# Mutating an antibody against a carboxymuconolactone decarboxylase family protein

The target is a carboxymuconolactone decarboxylase family protein from Hyphomicrobiales. The site is mostly helical, with short loops, and mixes charged side chains with a few hydrophobic ones.

Target sequence: MSDADDRQARGRRTLSEYHGRPGEEVIERLGRISPDFARQLVDYCFGDVYCRPGLDRRSRQVATIAALAALGNAEGQLKWHVRGGLNIGLSREEIVEILMQMAIYGGFPAAVRALIAAQEVFDEIDIGGEEAARQDDA

The binder is an antibody Fv, numbered sequentially along each chain.

Starting design: VH: QVQLQQSGPELVKPGASVKISCKASGYTFTSRAISWVKQRPGEGPEWIGRIHPRKGKTSSTGKFKDKATLTADKSSNTAYIHLSSLTSEDSAVYFCARPHQVGGLKYWGQGTTLTVSS VL: DIQMTQSPASLSASVGEAVTITCRLSENIDFGLAWYQQKQGKSPQLLVYRASLANEGVPSRFSGSGSGTQFSLKINSLQPEDFGTYYCQHYYKGPWTFGGGTKLEIK

Predicted starting complex, target first:
């Protein structure tokens, strides 16, 4: 009552801190497809790995953003974790530096794609991101 | 190095208009929105609205929709607030401010005191 | 409309004490809350953004916490320079609003 309950609670809290309601909505959407997969994703990624004491949250996001950028085919996840990085205290400058570095390991096409994706996230935040007030009330 | 420099104090008559400037330096002006905040003496701050200079998109609190017009000049890295039909209720210090990475207003101008007096 | 209640409105404390200021919202704003310090005649200065992240250069004695509808700013071991007025502000959805303020004075 029990390590499994603690794991799920920890995973949900970590997810919320990184991604807020938009992240929770992604997990809810996955849960409508497969409740087991959505729970496993939250528990393992956000409950277990991200909470291990051997690496701090900032360093984990640096590694995550780098890996997704270098893969070159995970743009949706990259954008999700760029926002997550900002939410836990990475700067836009730090994120740009990470992505530029990935030209070395993922090539210029992957790095260019990643930089453009990051700018889209920055623009979304500046115009009306998840925590920014909606500016036009109709 | 990020700096927001506002124009000087204004003393105006009721019914007039005024334009307050906010010159930005130390960052790429078109990369961030600028907010405007009003603060009357002895009161807390009140958010007026914001403008994103890249596309000129604005939003404002409904209270200020007919009072304040926000503009930006990309060639001079300057944001403006135009206040019209001034009354004594408009007497306040007006600040421009730029947000932190995800929100929260990190960089503030020095404030511009507006006095509307007959 | 998001209602925002900041308490207490004023607070007296001695150097070295710890104080807590609270902000309550009428609806869930996730983590979209900031805390500011304002000295008389000066612009507000950002202390905390996204409920708990310290702005650069802010002393570690300042800590924010909370999510959803209830948020706190704690100042451990008050210093002489900490006296002034504190504001919470949400930036979740429009219109963005500030709390009524807490004036922190030397006892």
């Amino acid at each position: 009552m029990s390590d499994a309950d603690d794991r799920q609670a920890r995973g949900r809290r970590t997810l919320s801190e990184y991604h807020g309601r938009p992240g929770e909505e992604v997990i809810e959407r996955l849960g409508r497809i497969s409740p087991d997969f959505a729970r496993q994703l939250v528990d393992y990624c956000f409950g277990d790995v991200y909470c291990r004491p051997g690496l701090d949250r900032r360093s984990r996001q640096v590694a995550t953003i780098a890996a997704l950028a270098a893969l070159g085919n995970a743009e949706g996840q990259l954008k999700w974790h760029v926002r997550g990085g900002l939410n836990i205290g990475l700067s836009r400058e730090e994120i740009v530096e990470i992505l530029m570095q990935m030209a070395i390991y993922g090539g210029f096409p992957a790095a260019v794609r990643a930089l453009i994706a990051a700018q889209e996230v920055f623009d979304e935040i500046d115009i009306g991101g998840e925590e920014a007030a909606r500016q036009d009330d109709a | 190095q990020v700096q927001l420099q506002q124009s000087g104090p204004e003393l105006v008559k009721p019914g007039a208009s005024v334009k307050i400037s906010c010159k930005a330096s130390g960052y790429t002006f078109t990369s961030r929105a600028i907010s405007w905040v009003k603060q009357r003496p002895g009161e807390g701050p009140e958010w007026i609205g914001r403008i994103h200079p890249r596309k000129g998109k604005t939003s404002s609190t409904g209270k200020f929709k007919d009072k304040a017009t926000l503009t930006a000049d990309k060639s001079s890295n300057t944001a403006y607030i135009h206040l019209s039909s001034l009354t004594s209720e408009d007497s306040a210090v007006y600040f421009c401010a730029r947000p932190h990475q995800v929100g929260g207003l990190k960089y503030w101008g020095q404030g511009t005191t507006l006095t509307v007096s007959s | 409309d998001i209602q925002m209640t900041q308490s207490p409105a004023s607070l007296s404390a001695s150097v070295g004490e710890a104080v807590t200021i609270t902000c309550r919202l009428s609806e869930n704003i996730d983590f979209g809350l900031a805390w500011y310090q304002q000295k008389q005649g000066k612009s507000p200065q950002l202390l905390v953004y996204r409920a708990s992240l310290a702005n650069e250069g802010v002393p570690s004695r300042f800590s924010g916490s909370g999510s959803g509808t209830q948020f706190s700013l704690k100042i451990n071991s008050l210093q002489p320079e900490d006296f002034g007025t504190y504001y919470c502000q949400h930036y979740y959805k429009g219109p963005w609003t500030f709390g009524g303020g807490t004036k922190l004075e030397i006892k």

All structures and binding effects here are computed, and none has been measured. Each mutant is compared with the working design, the best so far, which is initially the starting design.

## Light-chain Arg50 to Lys and Leu53 to Lys

This mutant ranks far worse. Arg50, in CDR-L2, hydrogen-bonds to target Asn87 and the Glu17 backbone and forms a salt bridge with Glu130, while Leu53 rests against target Ile88. Lysine keeps arginine's charge but has fewer hydrogen-bond donors, and it is a less hydrophobic partner than leucine. The mutant cannot be placed reliably, so these explanations are inferences.

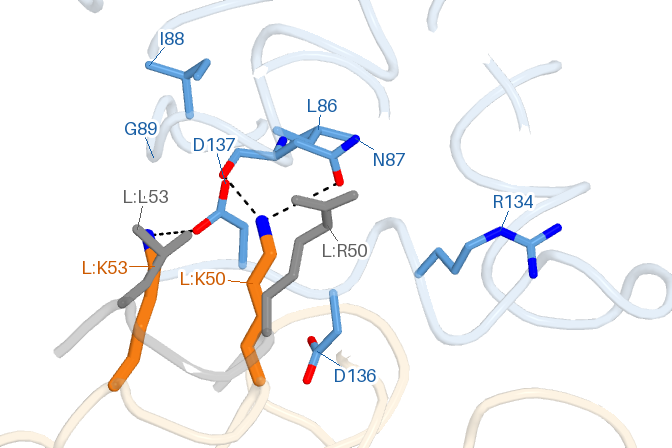
Light-chain Arg50 to Lys and Leu53 to Lys near target Asn87 and Ile88, with old side chains gray, new ones orange and target residues blue. The close-ups each come from a single predicted structure, whose polar contacts are dashed; the discussion ignores those that don't recur across predictions.

## Heavy-chain Val102 to Leu; light-chain Arg50 to Leu and Pro95 to Leu

The three leucines are predicted to weaken binding greatly, leaving no dependable pose. Val102, in CDR-H3, normally touches target Leu86, and Pro95 has no steady contact. Leucine cannot reproduce Arg50's polar bonds, though the other swaps may contribute.

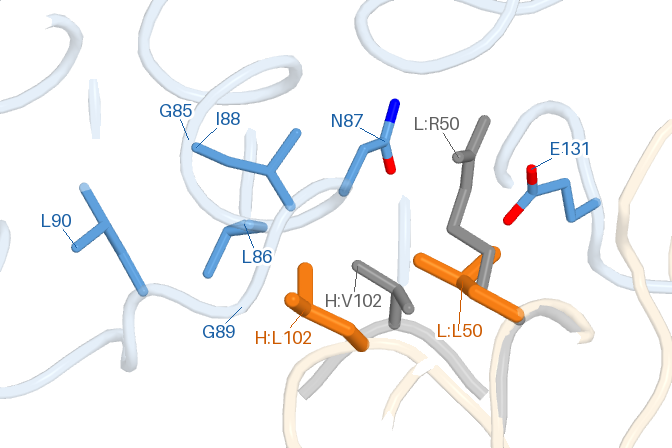
Light-chain Arg50 to Leu and heavy-chain Val102 to Leu, overlaid on the earlier pose near target Leu86 and Asn87.

## Heavy-chain Arg50 to Lys; light-chain Arg50 to Asn and Leu53 to Phe

The modelled interface deteriorates sharply, and placement becomes uncertain. Heavy-chain Arg50, in CDR-H2, hydrogen-bonds to the backbone of target Asp126 and Ile127. Replacing both arginines probably disturbs separate polar anchors, while phenylalanine adds bulk beside target Ile88.

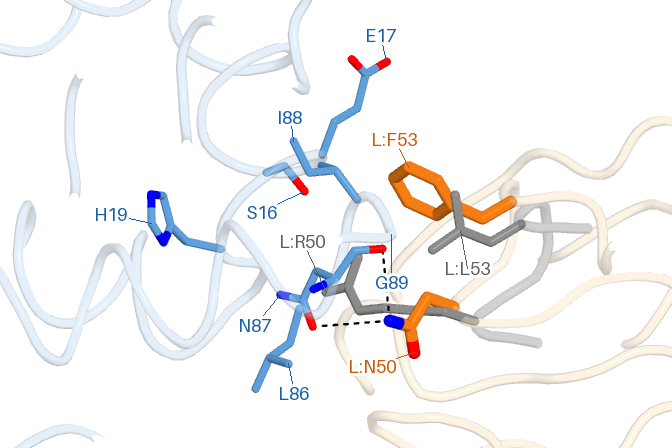
Light-chain Arg50 to Asn and Leu53 to Phe near target Glu17, Asn87 and Ile88.

## Heavy-chain Arg32 to Asn; light-chain Arg50 to Ile and Tyr92 to Asn

Together these swaps are expected to hurt badly. Arg32, in CDR-H1, lies against target Arg92 despite their like charges. Tyr92, in CDR-L3, contacts target Glu130 and Glu131. No reliable pose emerges, but losing that ring and Arg50's bonds plausibly outweighs any relief of repulsion.

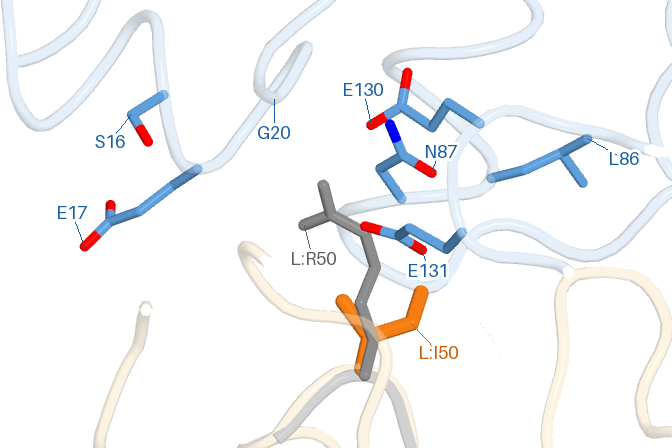
Light-chain Arg50 to Ile, overlaid on the earlier pose near target Glu17, Asn87 and Glu130.

## Light-chain Phe31 to Pro and Gly32 to Val

This pair ranks far worse and gives no trustworthy pose. Phe31 covers target Ser16 and Glu17, while Gly32 makes no steady contact. Proline and valine both restrict the backbone, so CDR-L1 may lose its shape along with its aromatic ring.

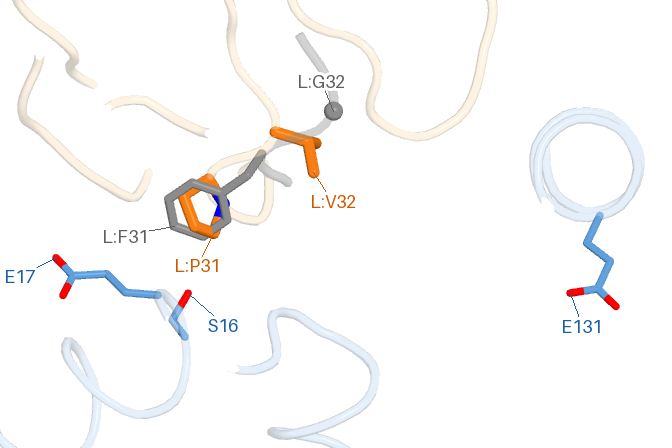
Light-chain Phe31 to Pro and Gly32 to Val near target Ser16 and Glu17.

## Heavy-chain Arg32 to Asn; light-chain Asp30 to Thr

The mutant is predicted to weaken binding. Asp30 touches target Gly20 and Arg21 and hydrogen-bonds to the Arg21 backbone, but sits near the negative Glu130. Each swap removes a like-charge pairing, yet the pose becomes unreliable. The original residues' contacts may be worth their electrostatic cost.

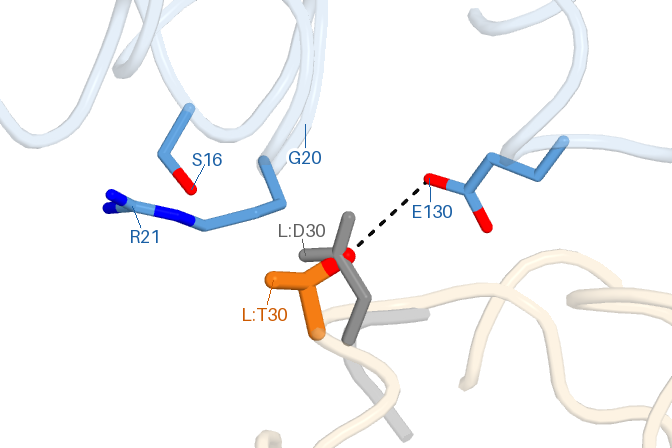
Light-chain Asp30 to Thr near target Gly20, Arg21 and Glu130.

## Light-chain Phe31 to Leu, Tyr92 to Thr and Gly94 to Ser

Here the modelled interface deteriorates severely, with no settled placement. The rings lying against target Ser16 and Glu17, and against Glu130 and Glu131, give way to smaller side chains that probably cover less surface. Gly94 has no steady contact to lose.

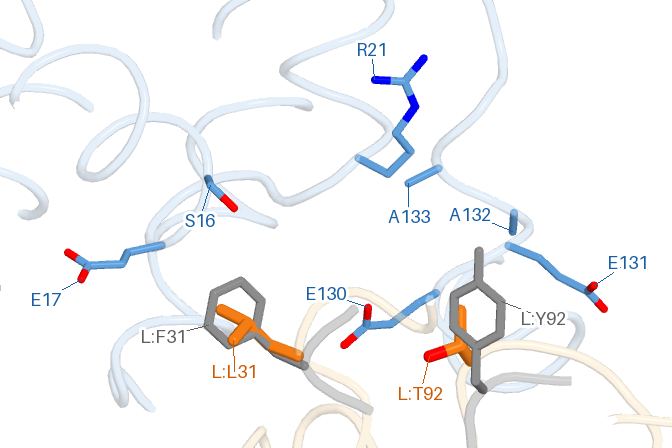
Light-chain Tyr92 to Thr and Phe31 to Leu near target Ser16, Glu17, Glu130 and Glu131.

## Heavy-chain Arg32 to Leu, Arg50 to Glu and Val102 to Thr

These swaps are expected to hurt greatly. Glutamate cannot donate Arg50's hydrogen bonds and brings negative charge toward target Asp126. Threonine puts a hydroxyl beside target Leu86, and leucine shortens the reach toward target Arg92. Without a reliable pose, these remain possible causes.

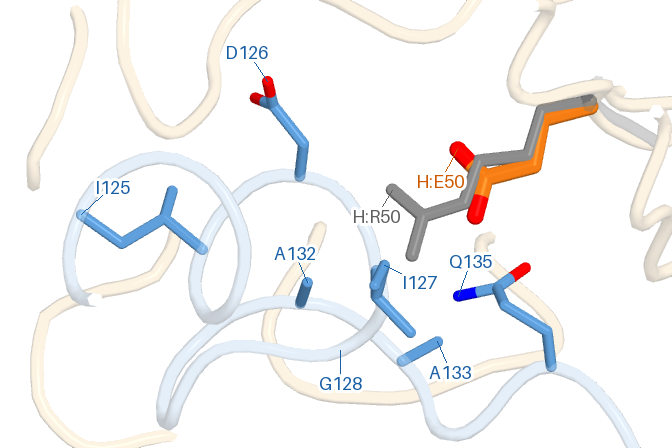
Heavy-chain Arg50 to Glu, overlaid on the earlier pose near target Asp126 and Ile127.

## Light-chain Arg50 to Tyr, Tyr92 to Phe and Gly94 to Arg

The combination ranks far worse, and its position on the target is uncertain. Position 92 keeps its ring, but position 50 loses the charge that pairs with target Glu130. An arginine at 94 apparently does not compensate.

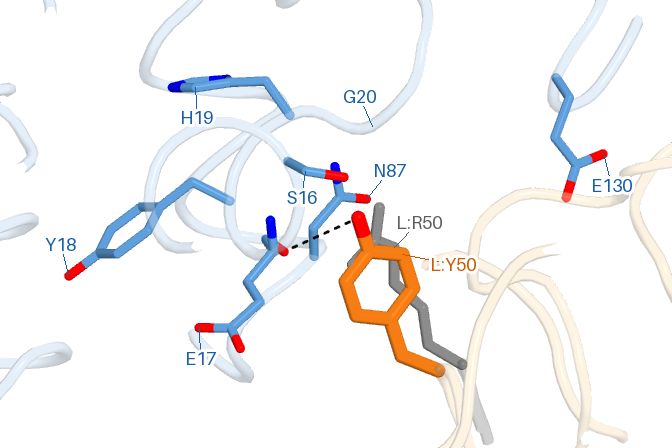
Light-chain Arg50 to Tyr near target Glu17, Asn87 and Glu130.

## Light-chain Arg50 to Leu and Leu53 to Met

A large weakening of binding is predicted, with no dependable pose. Methionine remains a reasonable hydrophobic partner for target Ile88, so the loss of Arg50's polar bonds is the likelier cause.

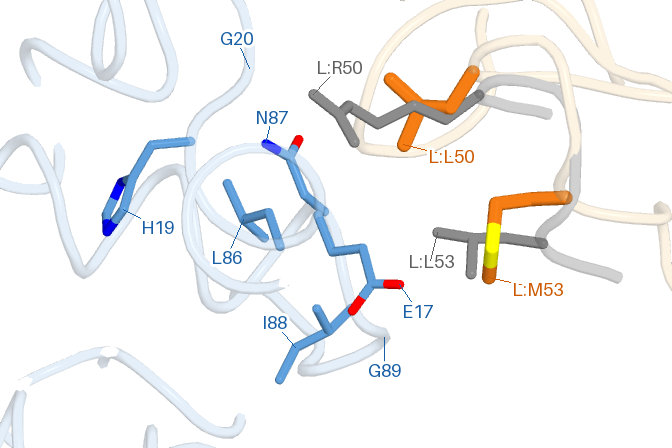
Light-chain Arg50 to Leu and Leu53 to Met near target Glu17, Asn87 and Ile88.

## Heavy-chain Thr58 to Ile; light-chain Phe31 to Met and Arg50 to Pro

This mutant ranks worse. The pose shifts, and Pro50 touches target Asn87 without any of arginine's polar bonds. Met31 contacts target Glu17 and Asn87 but leaves Ser16, while position 58 has no steady contact before or after. Light-chain Asp30 and Tyr92 also lose hydrogen bonds to the target backbone, suggesting that the disturbance spreads to neighbouring loops.

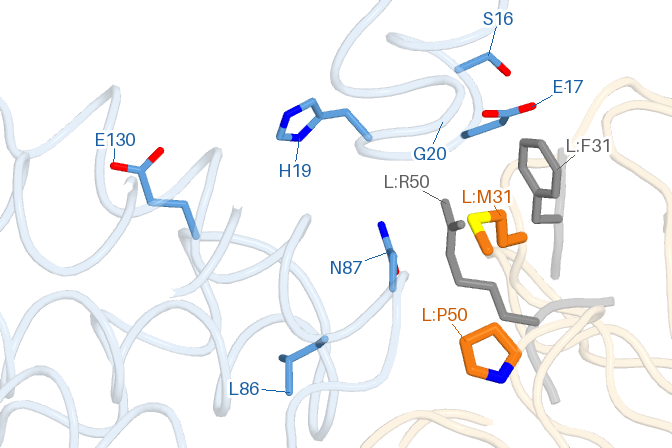
Light-chain Arg50 to Pro and Phe31 to Met near target Ser16, Glu17 and Asn87.

## Heavy-chain His52 to Ser and Gln101 to Glu; light-chain Phe31 to Tyr

The modelled interface improves, and this mutant becomes the working design. Glu101, in CDR-H3, keeps glutamine's hydrogen bonds with target Arg92 and adds a salt bridge to it, plus contact with Leu86, although the negative Glu93 is close. Tyr31 keeps a ring against target Ser16. Ser52 only grazes target Asp126, where histidine was in firm contact.

Elsewhere in the heavy chain, Ala33 meets target Asp126, the Ser31 backbone hydrogen-bonds to target Arg92, and Arg32 forms a salt bridge with target Glu93. Better charge pairing may explain the gain, but no swap is tested alone.

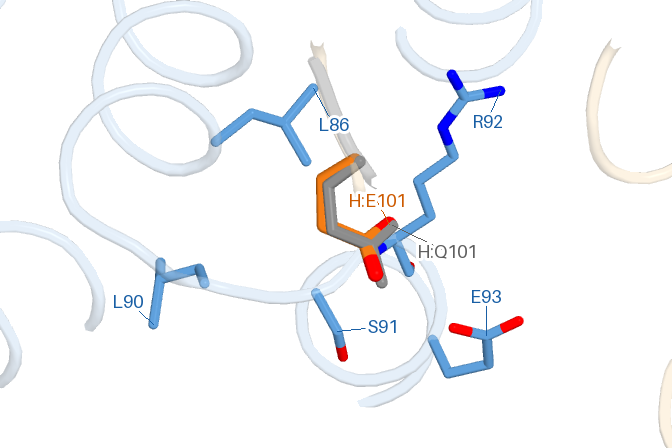
Heavy-chain Gln101 to Glu near target Leu86, Ser91, Arg92 and Glu93.

## Heavy-chain Pro99 to Ile; light-chain Trp96 to Leu

This pair is expected to help and is carried into the working design. Neither original residue has a steady target contact. Ile99 merely brushes target Arg92, Ile125 and Asp126, and Leu96 still makes no steady contact. The heavy-chain Ala33 backbone gains a hydrogen bond to target Asp126, while heavy-chain Arg50 loses one and Glu101 leaves target Leu86. These contacts do not clearly explain the gain; the CDR3 loops may settle differently.

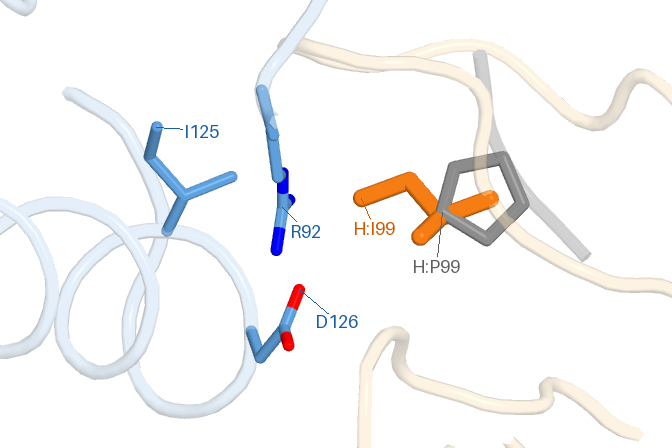
Heavy-chain Pro99 to Ile near target Arg92, Ile125 and Asp126.

## Heavy-chain Ser31 to Phe and Arg54 to Leu

These swaps are predicted to weaken binding. Phe31 keeps the backbone hydrogen bond and adds packing against target Arg92, Glu93, Val96 and Phe122. Leu54 still touches target Gln119 but cannot form arginine's salt bridge with Asp123, and heavy-chain Lys55 loses contact with that aspartate too. The lost charge pairing may outweigh the added packing.

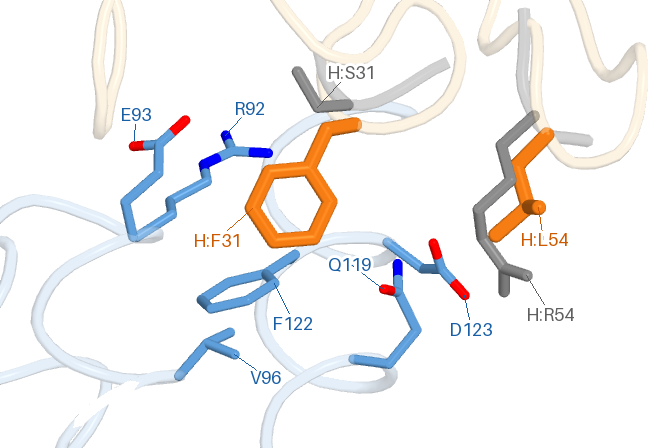
Heavy-chain Ser31 to Phe and Arg54 to Leu near target Arg92, Phe122 and Asp123.

## Heavy-chain Lys57 to Glu; light-chain Asp30 to Gly

The mutant ranks about the same, so the working design stays. Glu57 touches target Ile127 as lysine does. Gly30 escapes the repulsion from target Glu130 but gives up Asp30's hydrogen bond and most of its packing. Light-chain Tyr31 and Arg50 lose hydrogen bonds to target Ser16 and Asn87, while heavy-chain Glu101 regains its salt bridge with target Arg92. Gains and losses seem to cancel.

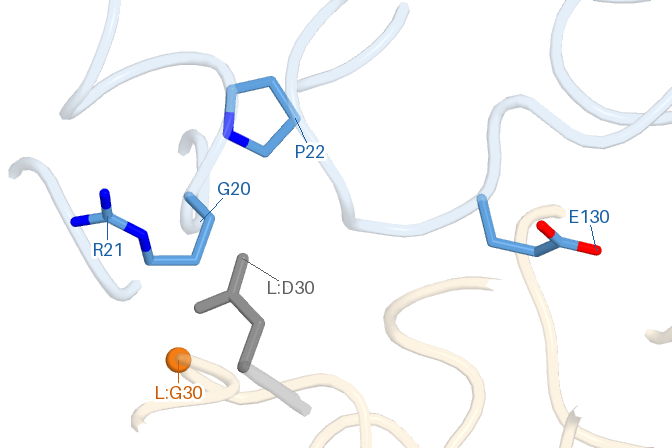
Light-chain Asp30 to Gly near target Gly20, Arg21 and Glu130.

## Heavy-chain Arg54 to Thr; light-chain Arg50 to Lys

The modelled interface deteriorates sharply, leaving no reliable pose. Threonine cannot form a salt bridge with target Asp123, and lysine may not reach both Asn87 and the Glu17 backbone as arginine does. Either loss could be responsible.

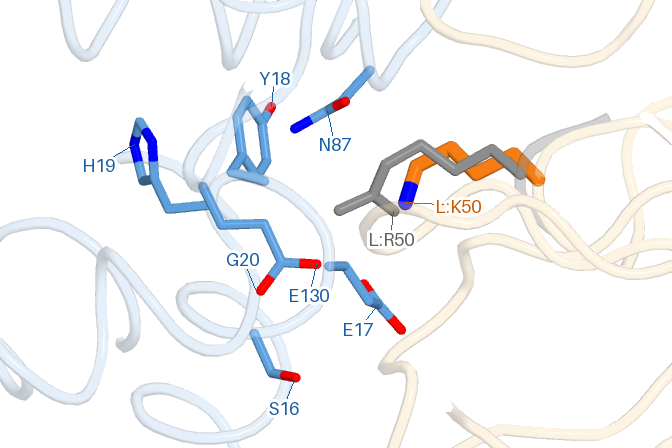
Light-chain Arg50 to Lys near target Glu17, Asn87 and Glu130.

## The resulting design

The best design carries heavy-chain His52 to Ser, Pro99 to Ile and Gln101 to Glu, with light-chain Phe31 to Tyr and Trp96 to Leu. It ranks far better than the start, and its interface is predicted with confidence.

Final design: VH: QVQLQQSGPELVKPGASVKISCKASGYTFTSRAISWVKQRPGEGPEWIGRISPRKGKTSSTGKFKDKATLTADKSSNTAYIHLSSLTSEDSAVYFCARIHEVGGLKYWGQGTTLTVSS VL: DIQMTQSPASLSASVGEAVTITCRLSENIDYGLAWYQQKQGKSPQLLVYRASLANEGVPSRFSGSGSGTQFSLKINSLQPEDFGTYYCQHYYKGPLTFGGGTKLEIK

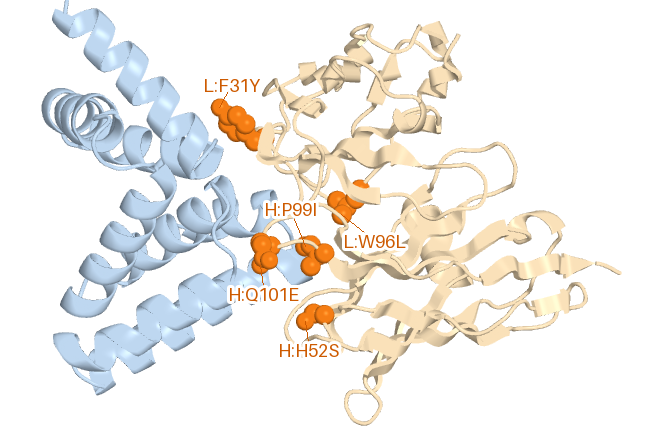
The whole final complex, with the target pale blue, the binder pale orange and side chains that differ from the start as orange spheres.

## What this target wants

On the light chain, the predictions favor arginine at 50, hydrogen-bonding to target Glu17 and Asn87. Every mutant replacing it ranks worse, although each also carries other swaps. They also favor aromatic rings at 31 and 92, against target Ser16 and Glu130, and leucine at 53 beside target Ile88.

On the heavy chain, they favor arginines at 32 and 54 for target Glu93 and Asp123, and valine at 102 against target Leu86. Backbone hydrogen bonds from positions 31, 33 and 101 hold target Arg92 and Asp126. Glutamate suits position 101, though its salt bridge is absent from the final model.

The predictions argue against trading these polar anchors for hydrophobic bulk, assuming lysine can replace arginine, constraining CDR-L1, or removing a like charge without considering that residue's other contacts.